How does a protein hold on to a surface that mixes oily side chains, exposed backbone and many negative charges? That is the problem posed by this site on the PRC barrel domain of ribosome maturation factor RimM, from Baumannia cicadellinicola subsp. Homalodisca coagulata.

Our target: DGDYYWKDLIGCQVETINSYQLGKVIDLIETGSNDVMVVQANQQHSTKINELLIPFIYGQVIKNVDLATHIIKVDWDPEF

Our starting binder, a nanobody: EVQLVESGGGLVQAGGSLRLSCVASGIGADLEYMAWYRQPPGNERDWVATIQGRRPNYADSVKGRFTVSRDNAKNTLYLQMNSLEPEDTATYYCWDMRKKIWGQGTLVTVSS

Every structure and outcome here is a computed view of the interface, and nothing is measured at the bench. Numbering runs sequentially along each chain. Mutations are always in the binder, and each candidate faces the incumbent, the best design so far.

## Gln52 and Trp95

In CDR2, Gln52 hydrogen-bonds to the backbone of target Leu53; in CDR3, Trp95 touches target Thr31 and Val36. Your verdict on Gln52 to Trp with Trp95 to Asn: tighter, looser or the same? Far looser, by prediction. No reliable bound structure emerges, so contacts cannot tell us why.

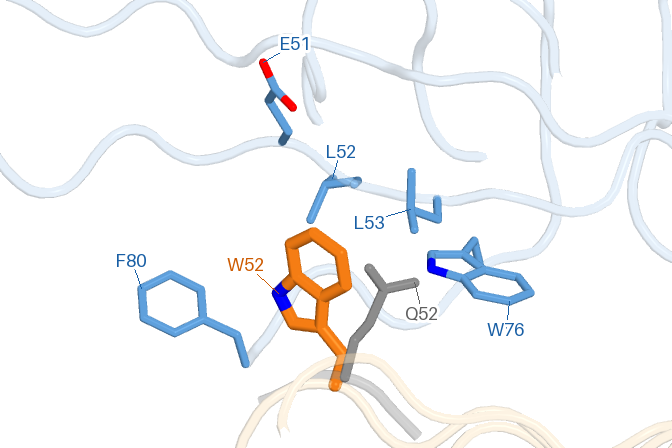
Gln52 to Trp near target Leu52 and Leu53, with the old side chain gray, the new orange and target residues blue. Only one of the repeated predictions is pictured each time, with dashes for its possible hydrogen bonds; the text goes by what most predictions agree on, which may be fewer bonds.

## Arg55

Arg55 in CDR2 forms salt bridges with target Asp77 and Glu79. Would Arg55 to Asn make the binder better? Probably, yes, and it becomes the incumbent. Asn hydrogen-bonds to the backbone of those same residues, suggesting that a compact polar group suits this loop better than a long charged one.

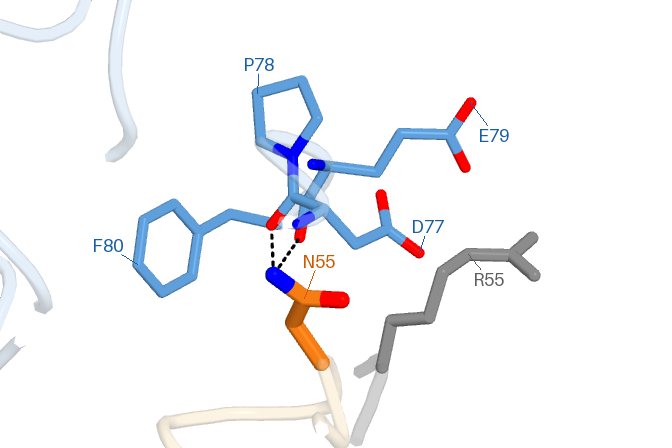
Arg55 to Asn beside target Asp77 and Glu79.

## Thr50 and Asn57

Both CDR2 residues touch target Trp76, and Asn57 bonds to the backbone of target Asp77. Does Thr50 to Asn with Asn57 to Asp weaken or strengthen binding? It greatly weakens predicted binding. The binder cannot be placed with confidence, leaving the cause open.

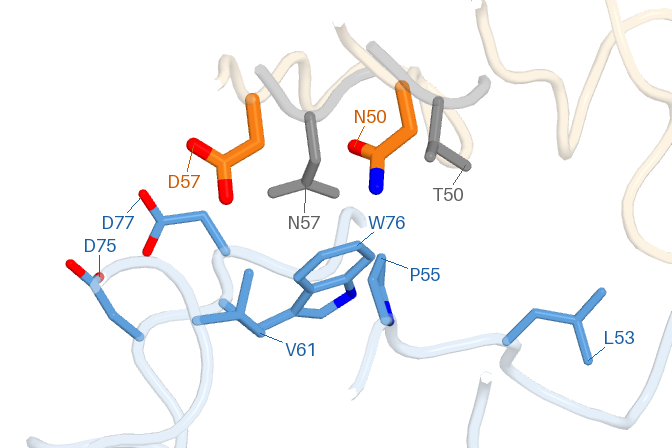
Thr50 to Asn and Asn57 to Asp near target Trp76 and Asp77.

## Arg98

Arg98 in CDR3 pairs with target Glu51 and rests against target Leu53. Does Arg98 to Lys bind worse than the incumbent? No, it is predicted to be equivalent, and Arg stays. Lys keeps only the salt bridge, so the Leu53 contact seems dispensable.

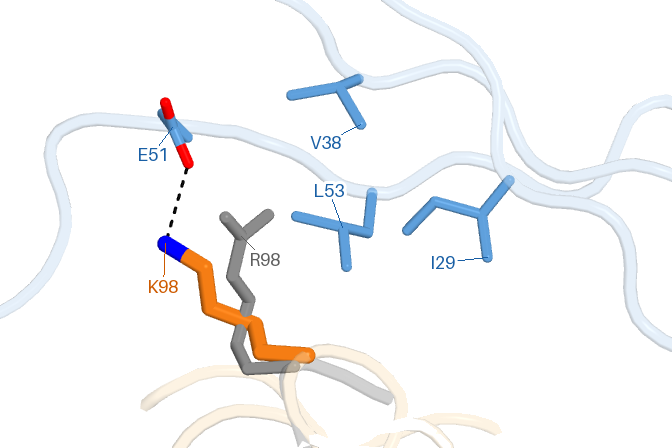
Arg98 to Lys beside target Glu51 and Leu53.

## Asn57 and Lys100

Asn57 lies against target Trp76 and Asp77, and CDR3's Lys100 against target Ile29. Would Asn57 to Asp with Lys100 to Arg strengthen the grip? No, the modelled grip weakens. Those contacts survive, but Asp57 sits near the like charge of Asp77, and binder Asn55 loses its backbone bonds. Repulsion is plausible, though neither mutation is isolated.

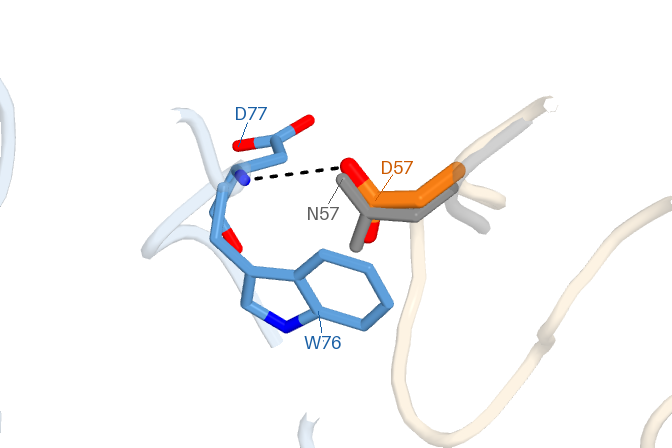
Asn57 to Asp beside target Trp76 and Asp77.

## Glu32

Glu32 in CDR1 touches target Lys48 and Ile49. Is Glu32 to Asp affinity-enhancing, affinity-reducing or affinity-neutral? Neutral, as computed, so the incumbent stands. The shorter side chain makes no lasting contact, which suggests that those of Glu32 contribute little.

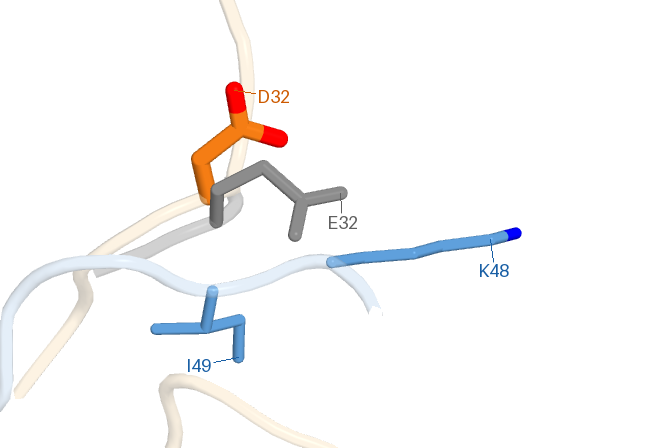
Glu32 to Asp near target Lys48 and Ile49.

## Glu32 and Tyr33

While Glu32 meets the target's Lys48 loop, neighboring Tyr33 touches target Ile49 and Leu53 and bonds to the Glu51 backbone. Glu32 to Trp with Tyr33 to Arg: tighter, looser or the same? Looser, in the model. Trp32 only grazes the loop, and Arg33 trades the backbone bond for a salt bridge with Glu51, apparently too little to offset the pair's losses.

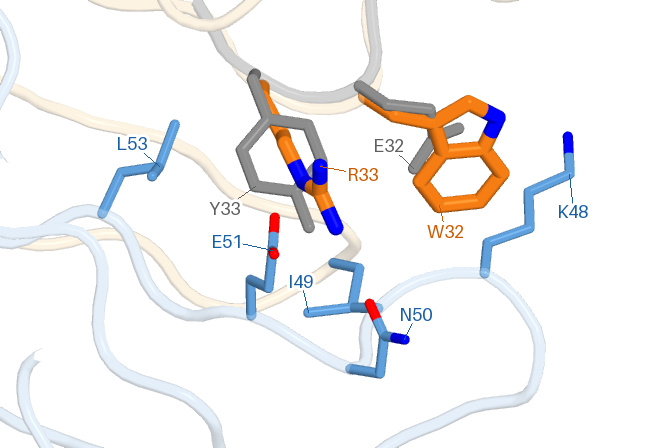
Glu32 to Trp and Tyr33 to Arg near target Lys48, Ile49 and Glu51.

## Gly53 and Asn55

In CDR2, Gly53 brushes target Ile49, and Asn55 holds the backbone of target Asp77 and Glu79. Would Gly53 to Ala with Asn55 to Tyr improve the binder? Probably not; it looks far worse. No dependable complex is predicted, so crowding by either larger residue is only a guess.

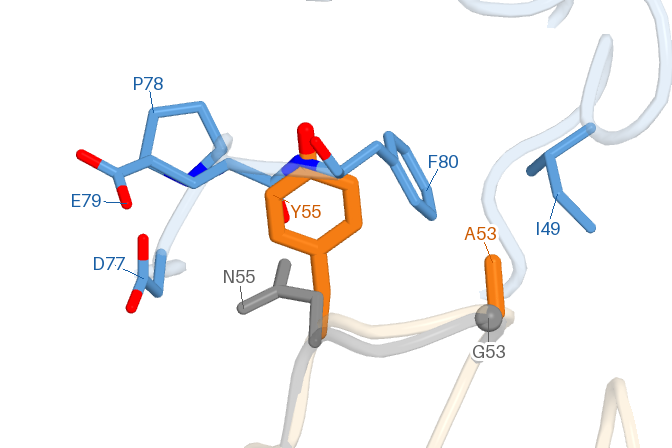
Gly53 to Ala and Asn55 to Tyr, laid onto the earlier design's pose, near target Ile49, Asp77 and Glu79.

## Asn55

Besides bonding to backbone, Asn55 leans on target Glu79. Does Asn55 to Ser weaken or strengthen binding? Neither; the prediction is steady, and Asn stays. Ser still touches Glu79 and bonds to it backbone to backbone, so another small polar residue seems adequate.

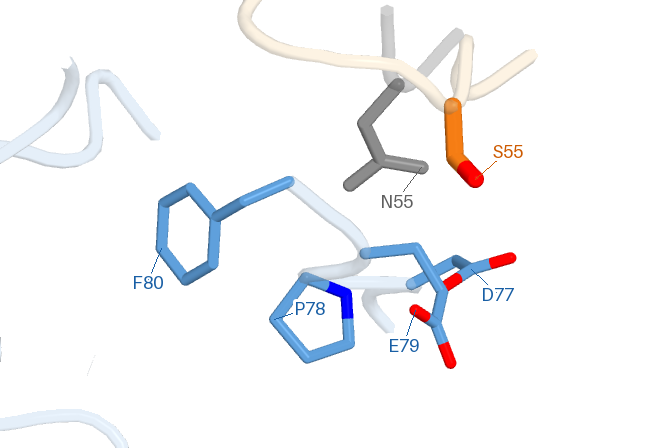
Asn55 to Ser beside target Asp77 and Glu79.

## Thr50 and Arg54

Thr50 touches target Trp76, while Arg54, also in CDR2, has no regular partner. Does Thr50 to Leu with Arg54 to Gly bind worse than the incumbent? No, it is predicted to bind better, and both mutations carry forward. Leu reaches target Pro55 as well as Trp76. Fuller hydrophobic packing is a likely reason, though Gly54 could also help by relaxing the loop.

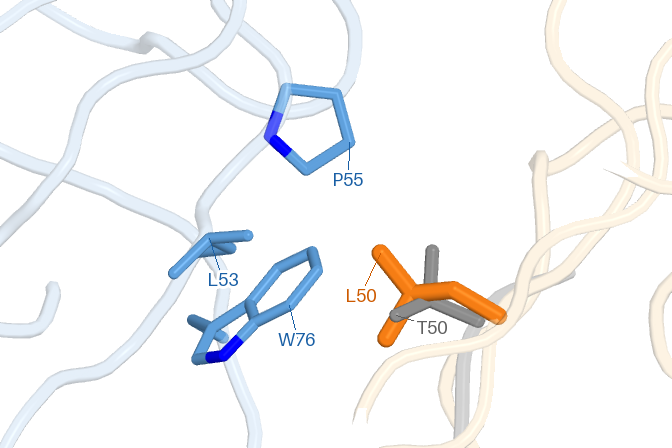
Thr50 to Leu beside target Pro55 and Trp76.

## Tyr33 and Gln52

Tyr33 and Gln52 bond to one target strand, at the backbone of Glu51 and Leu53 respectively. Would Tyr33 to Phe with Gln52 to Glu strengthen the grip? No, the predicted grip is far weaker. Phe keeps its packing but lacks the hydroxyl for the bond; Glu keeps its bond but brings negative charge to an acidic site. Either could hurt.

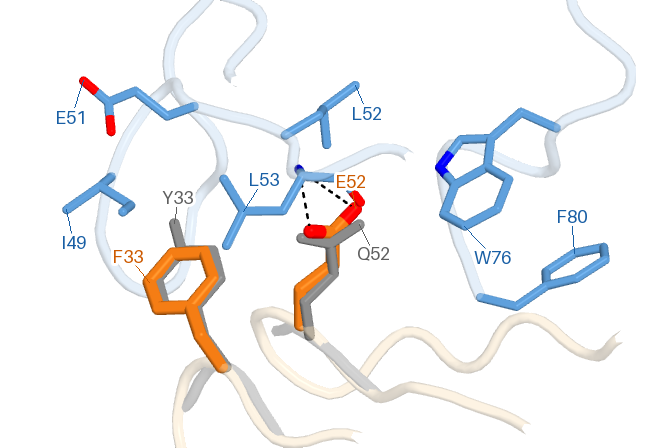
Tyr33 to Phe and Gln52 to Glu near target Glu51, Leu52 and Leu53.

## Asn55 and Trp95

Asn55 now contacts target Glu79 and Phe80, and Trp95 covers target Ile29, Thr31 and Val36. Does Asn55 to Asp with Trp95 to Thr count as enhancing, reducing or neutral? Neutral for computed affinity, so neither is kept. Asp bonds to the Glu79 backbone despite their like charges, while Thr95 loses touch. New contacts from binder Tyr37 and Arg45 to Thr31 may compensate.

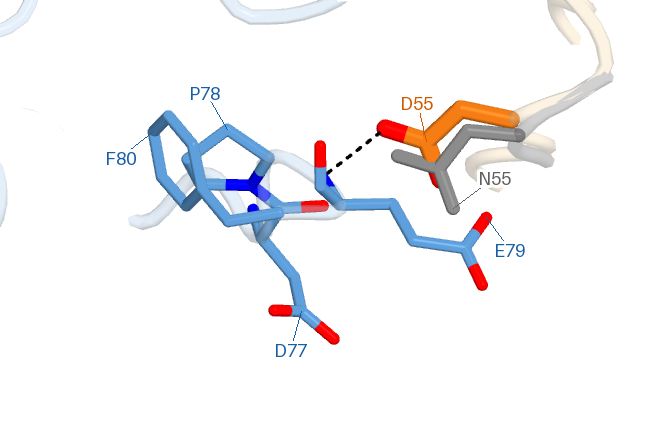
Asn55 to Asp beside target Glu79 and Phe80.

## Asn55 again

The incumbent's Asn55 bonds to the backbone of target Phe80. Your verdict on Asn55 to Gly: tighter, looser or the same? Looser, by prediction. Gly merely skims Phe80, so the position seems to need some side chain to engage this loop.

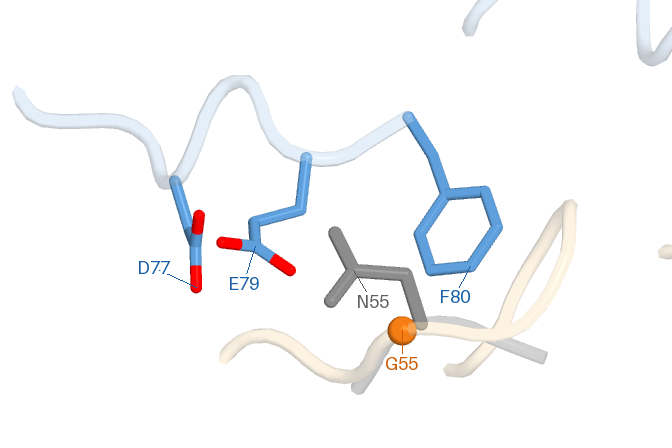
Asn55 to Gly near target Glu79 and Phe80.

## Tyr33 and Met97

Tyr33 and CDR3's Met97 both rest on target Leu53. Would Tyr33 to His with Met97 to Tyr make a better binder? Probably not; it looks worse. Tyr97 still meets Leu53, but His33 makes no stable contact. Losing Tyr33's packing and bond is the likelier cause, although the mutations are not separated.

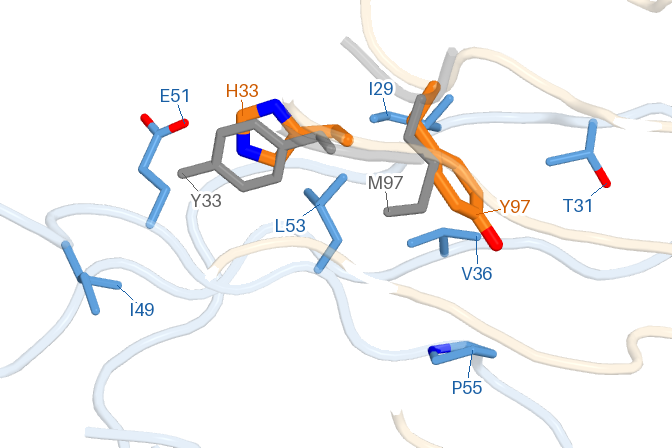
Tyr33 to His and Met97 to Tyr near target Ile49, Glu51 and Leu53.

## Pro56 and Arg98

Pro56 in CDR2 has no settled contact, while Arg98 meets target Glu51 and Leu53. Does Pro56 to Arg with Arg98 to Lys weaken or strengthen binding? It greatly strengthens predicted binding, giving a new incumbent. Lys98 keeps the salt bridge, Arg56 only brushes target Asp77 and Glu79, and binder Asn57 gains packing against Asp77.

Because Lys98 alone is neutral in an earlier design, position 56 is the likelier source. Positive charge near the acidic loop, or a backbone freed from proline, might help, but the contacts do not explain so large a gain.

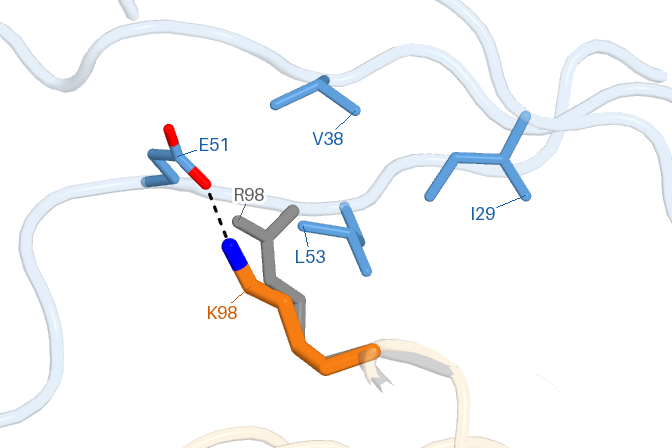
Arg98 to Lys near target Glu51 and Leu53.

## Gln52 and Asn57

These residues bond to the target backbone at Leu53 and Asp77 respectively. Does Gln52 to Arg with Asn57 to Ser bind worse than the incumbent? Yes, far worse, as modelled. No convincing bound arrangement appears; disturbing both bonds could be responsible, but we cannot divide the blame.

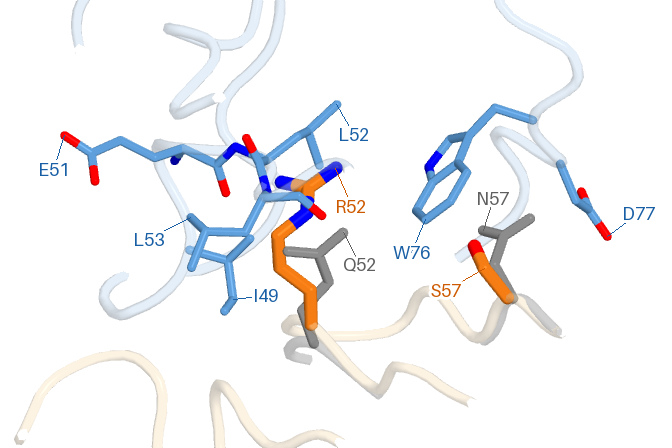
Gln52 to Arg and Asn57 to Ser, laid onto the earlier design's pose, near target Leu53, Trp76 and Asp77.

## Gln52

Gln52 makes its backbone bond while nestled against target Leu52 and Leu53. Would Gln52 to Glu alone strengthen the grip? No, the computed grip weakens sharply. Glu keeps that bond and adds one to target Trp76, but loses packing on Leu53. The likely cost is stripping water from a charge among hydrophobic residues, on an already acidic surface.

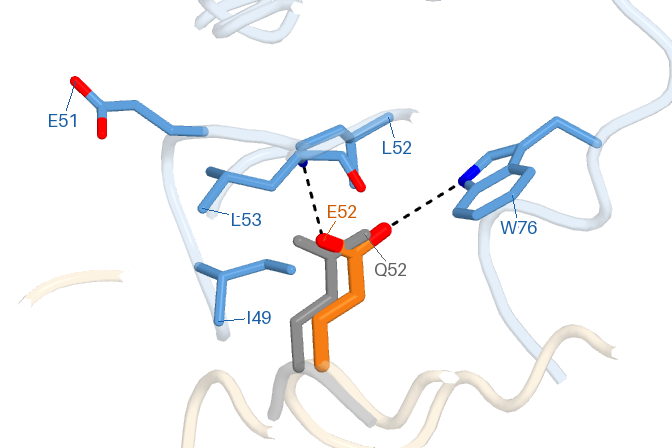
Gln52 to Glu beside target Leu52, Leu53 and Trp76.

## Tyr33 and Met97 again

Tyr33 bonds to the backbone of target Glu51, and Met97 touches target Leu53. How would you classify Tyr33 to Phe with Met97 to Thr: enhancing, reducing or neutral? It reduces predicted affinity. Both new residues reach Leu53, but the Glu51 bond disappears. That points to the missing hydroxyl, though Thr97 may share the cost.

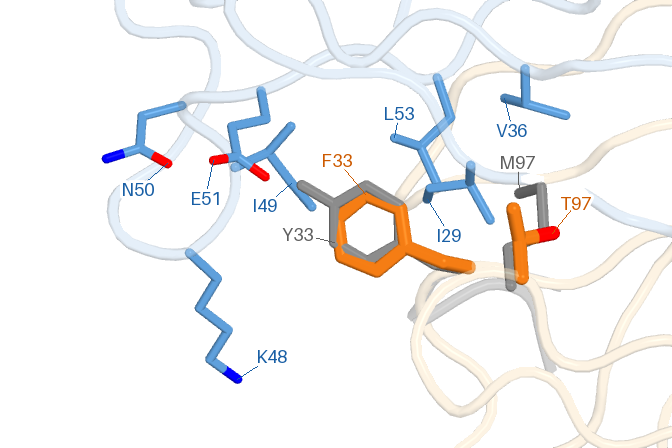
Tyr33 to Phe and Met97 to Thr near target Ile49, Glu51 and Leu53.

## Trp95

Trp95 spreads across target Ile29, Thr31 and Val36. Trp95 to Ser: tighter, looser or the same? About the same, in the prediction, so Trp stays. Ser holds no steady contact, while binder Leu50 picks up target Leu53. A large side chain can apparently touch a good deal without being essential.

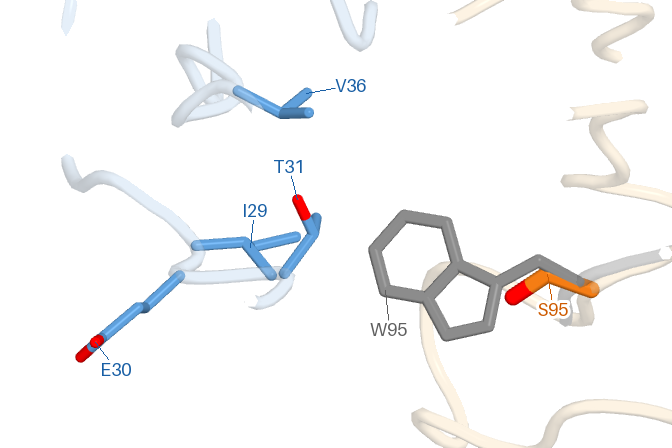
Trp95 to Ser near target Ile29, Thr31 and Val36.

## What this target wants

The best design carries Thr50 to Leu, Arg54 to Gly, Arg55 to Asn, Pro56 to Arg and Arg98 to Lys. It is predicted to bind far better than the start, through a confidently modelled interface.

Its sequence: EVQLVESGGGLVQAGGSLRLSCVASGIGADLEYMAWYRQPPGNERDWVALIQGGNRNYADSVKGRFTVSRDNAKNTLYLQMNSLEPEDTATYYCWDMKKKIWGQGTLVTVSS

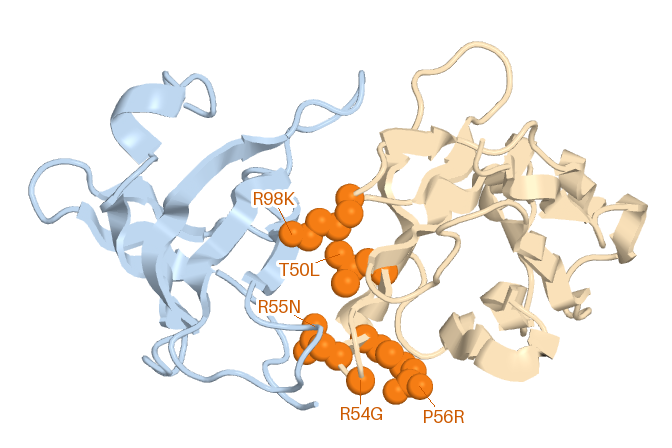
The whole final complex, with the target pale blue, the binder pale orange and side chains that differ from the start as orange spheres.

So what should a binder offer? The predictions favor neutral polar side chains that hydrogen-bond to the target's backbone. Binder Gln52 has the clearest support, while Tyr33 and Asn57 are supported by paired mutations. Position 55 suits a small polar residue such as Asn or Ser.

Around these bonds, the favored design lays binder Leu50 and the unvaried framework Trp47 against target Pro55 and Trp76, and binder Met97 against target Leu53. It places binder Arg56 near the acidic loop, and either Lys or Arg at 98 can pair with target Glu51. Binder positions 32 and 95 tolerate smaller residues.

The predictions argue against Glu at 52 and Gly at 55 and, less directly, against Asp at 57 or replacing Tyr33. Even on this acidic target, they do not favor giving up a backbone hydrogen bond to gain a salt bridge.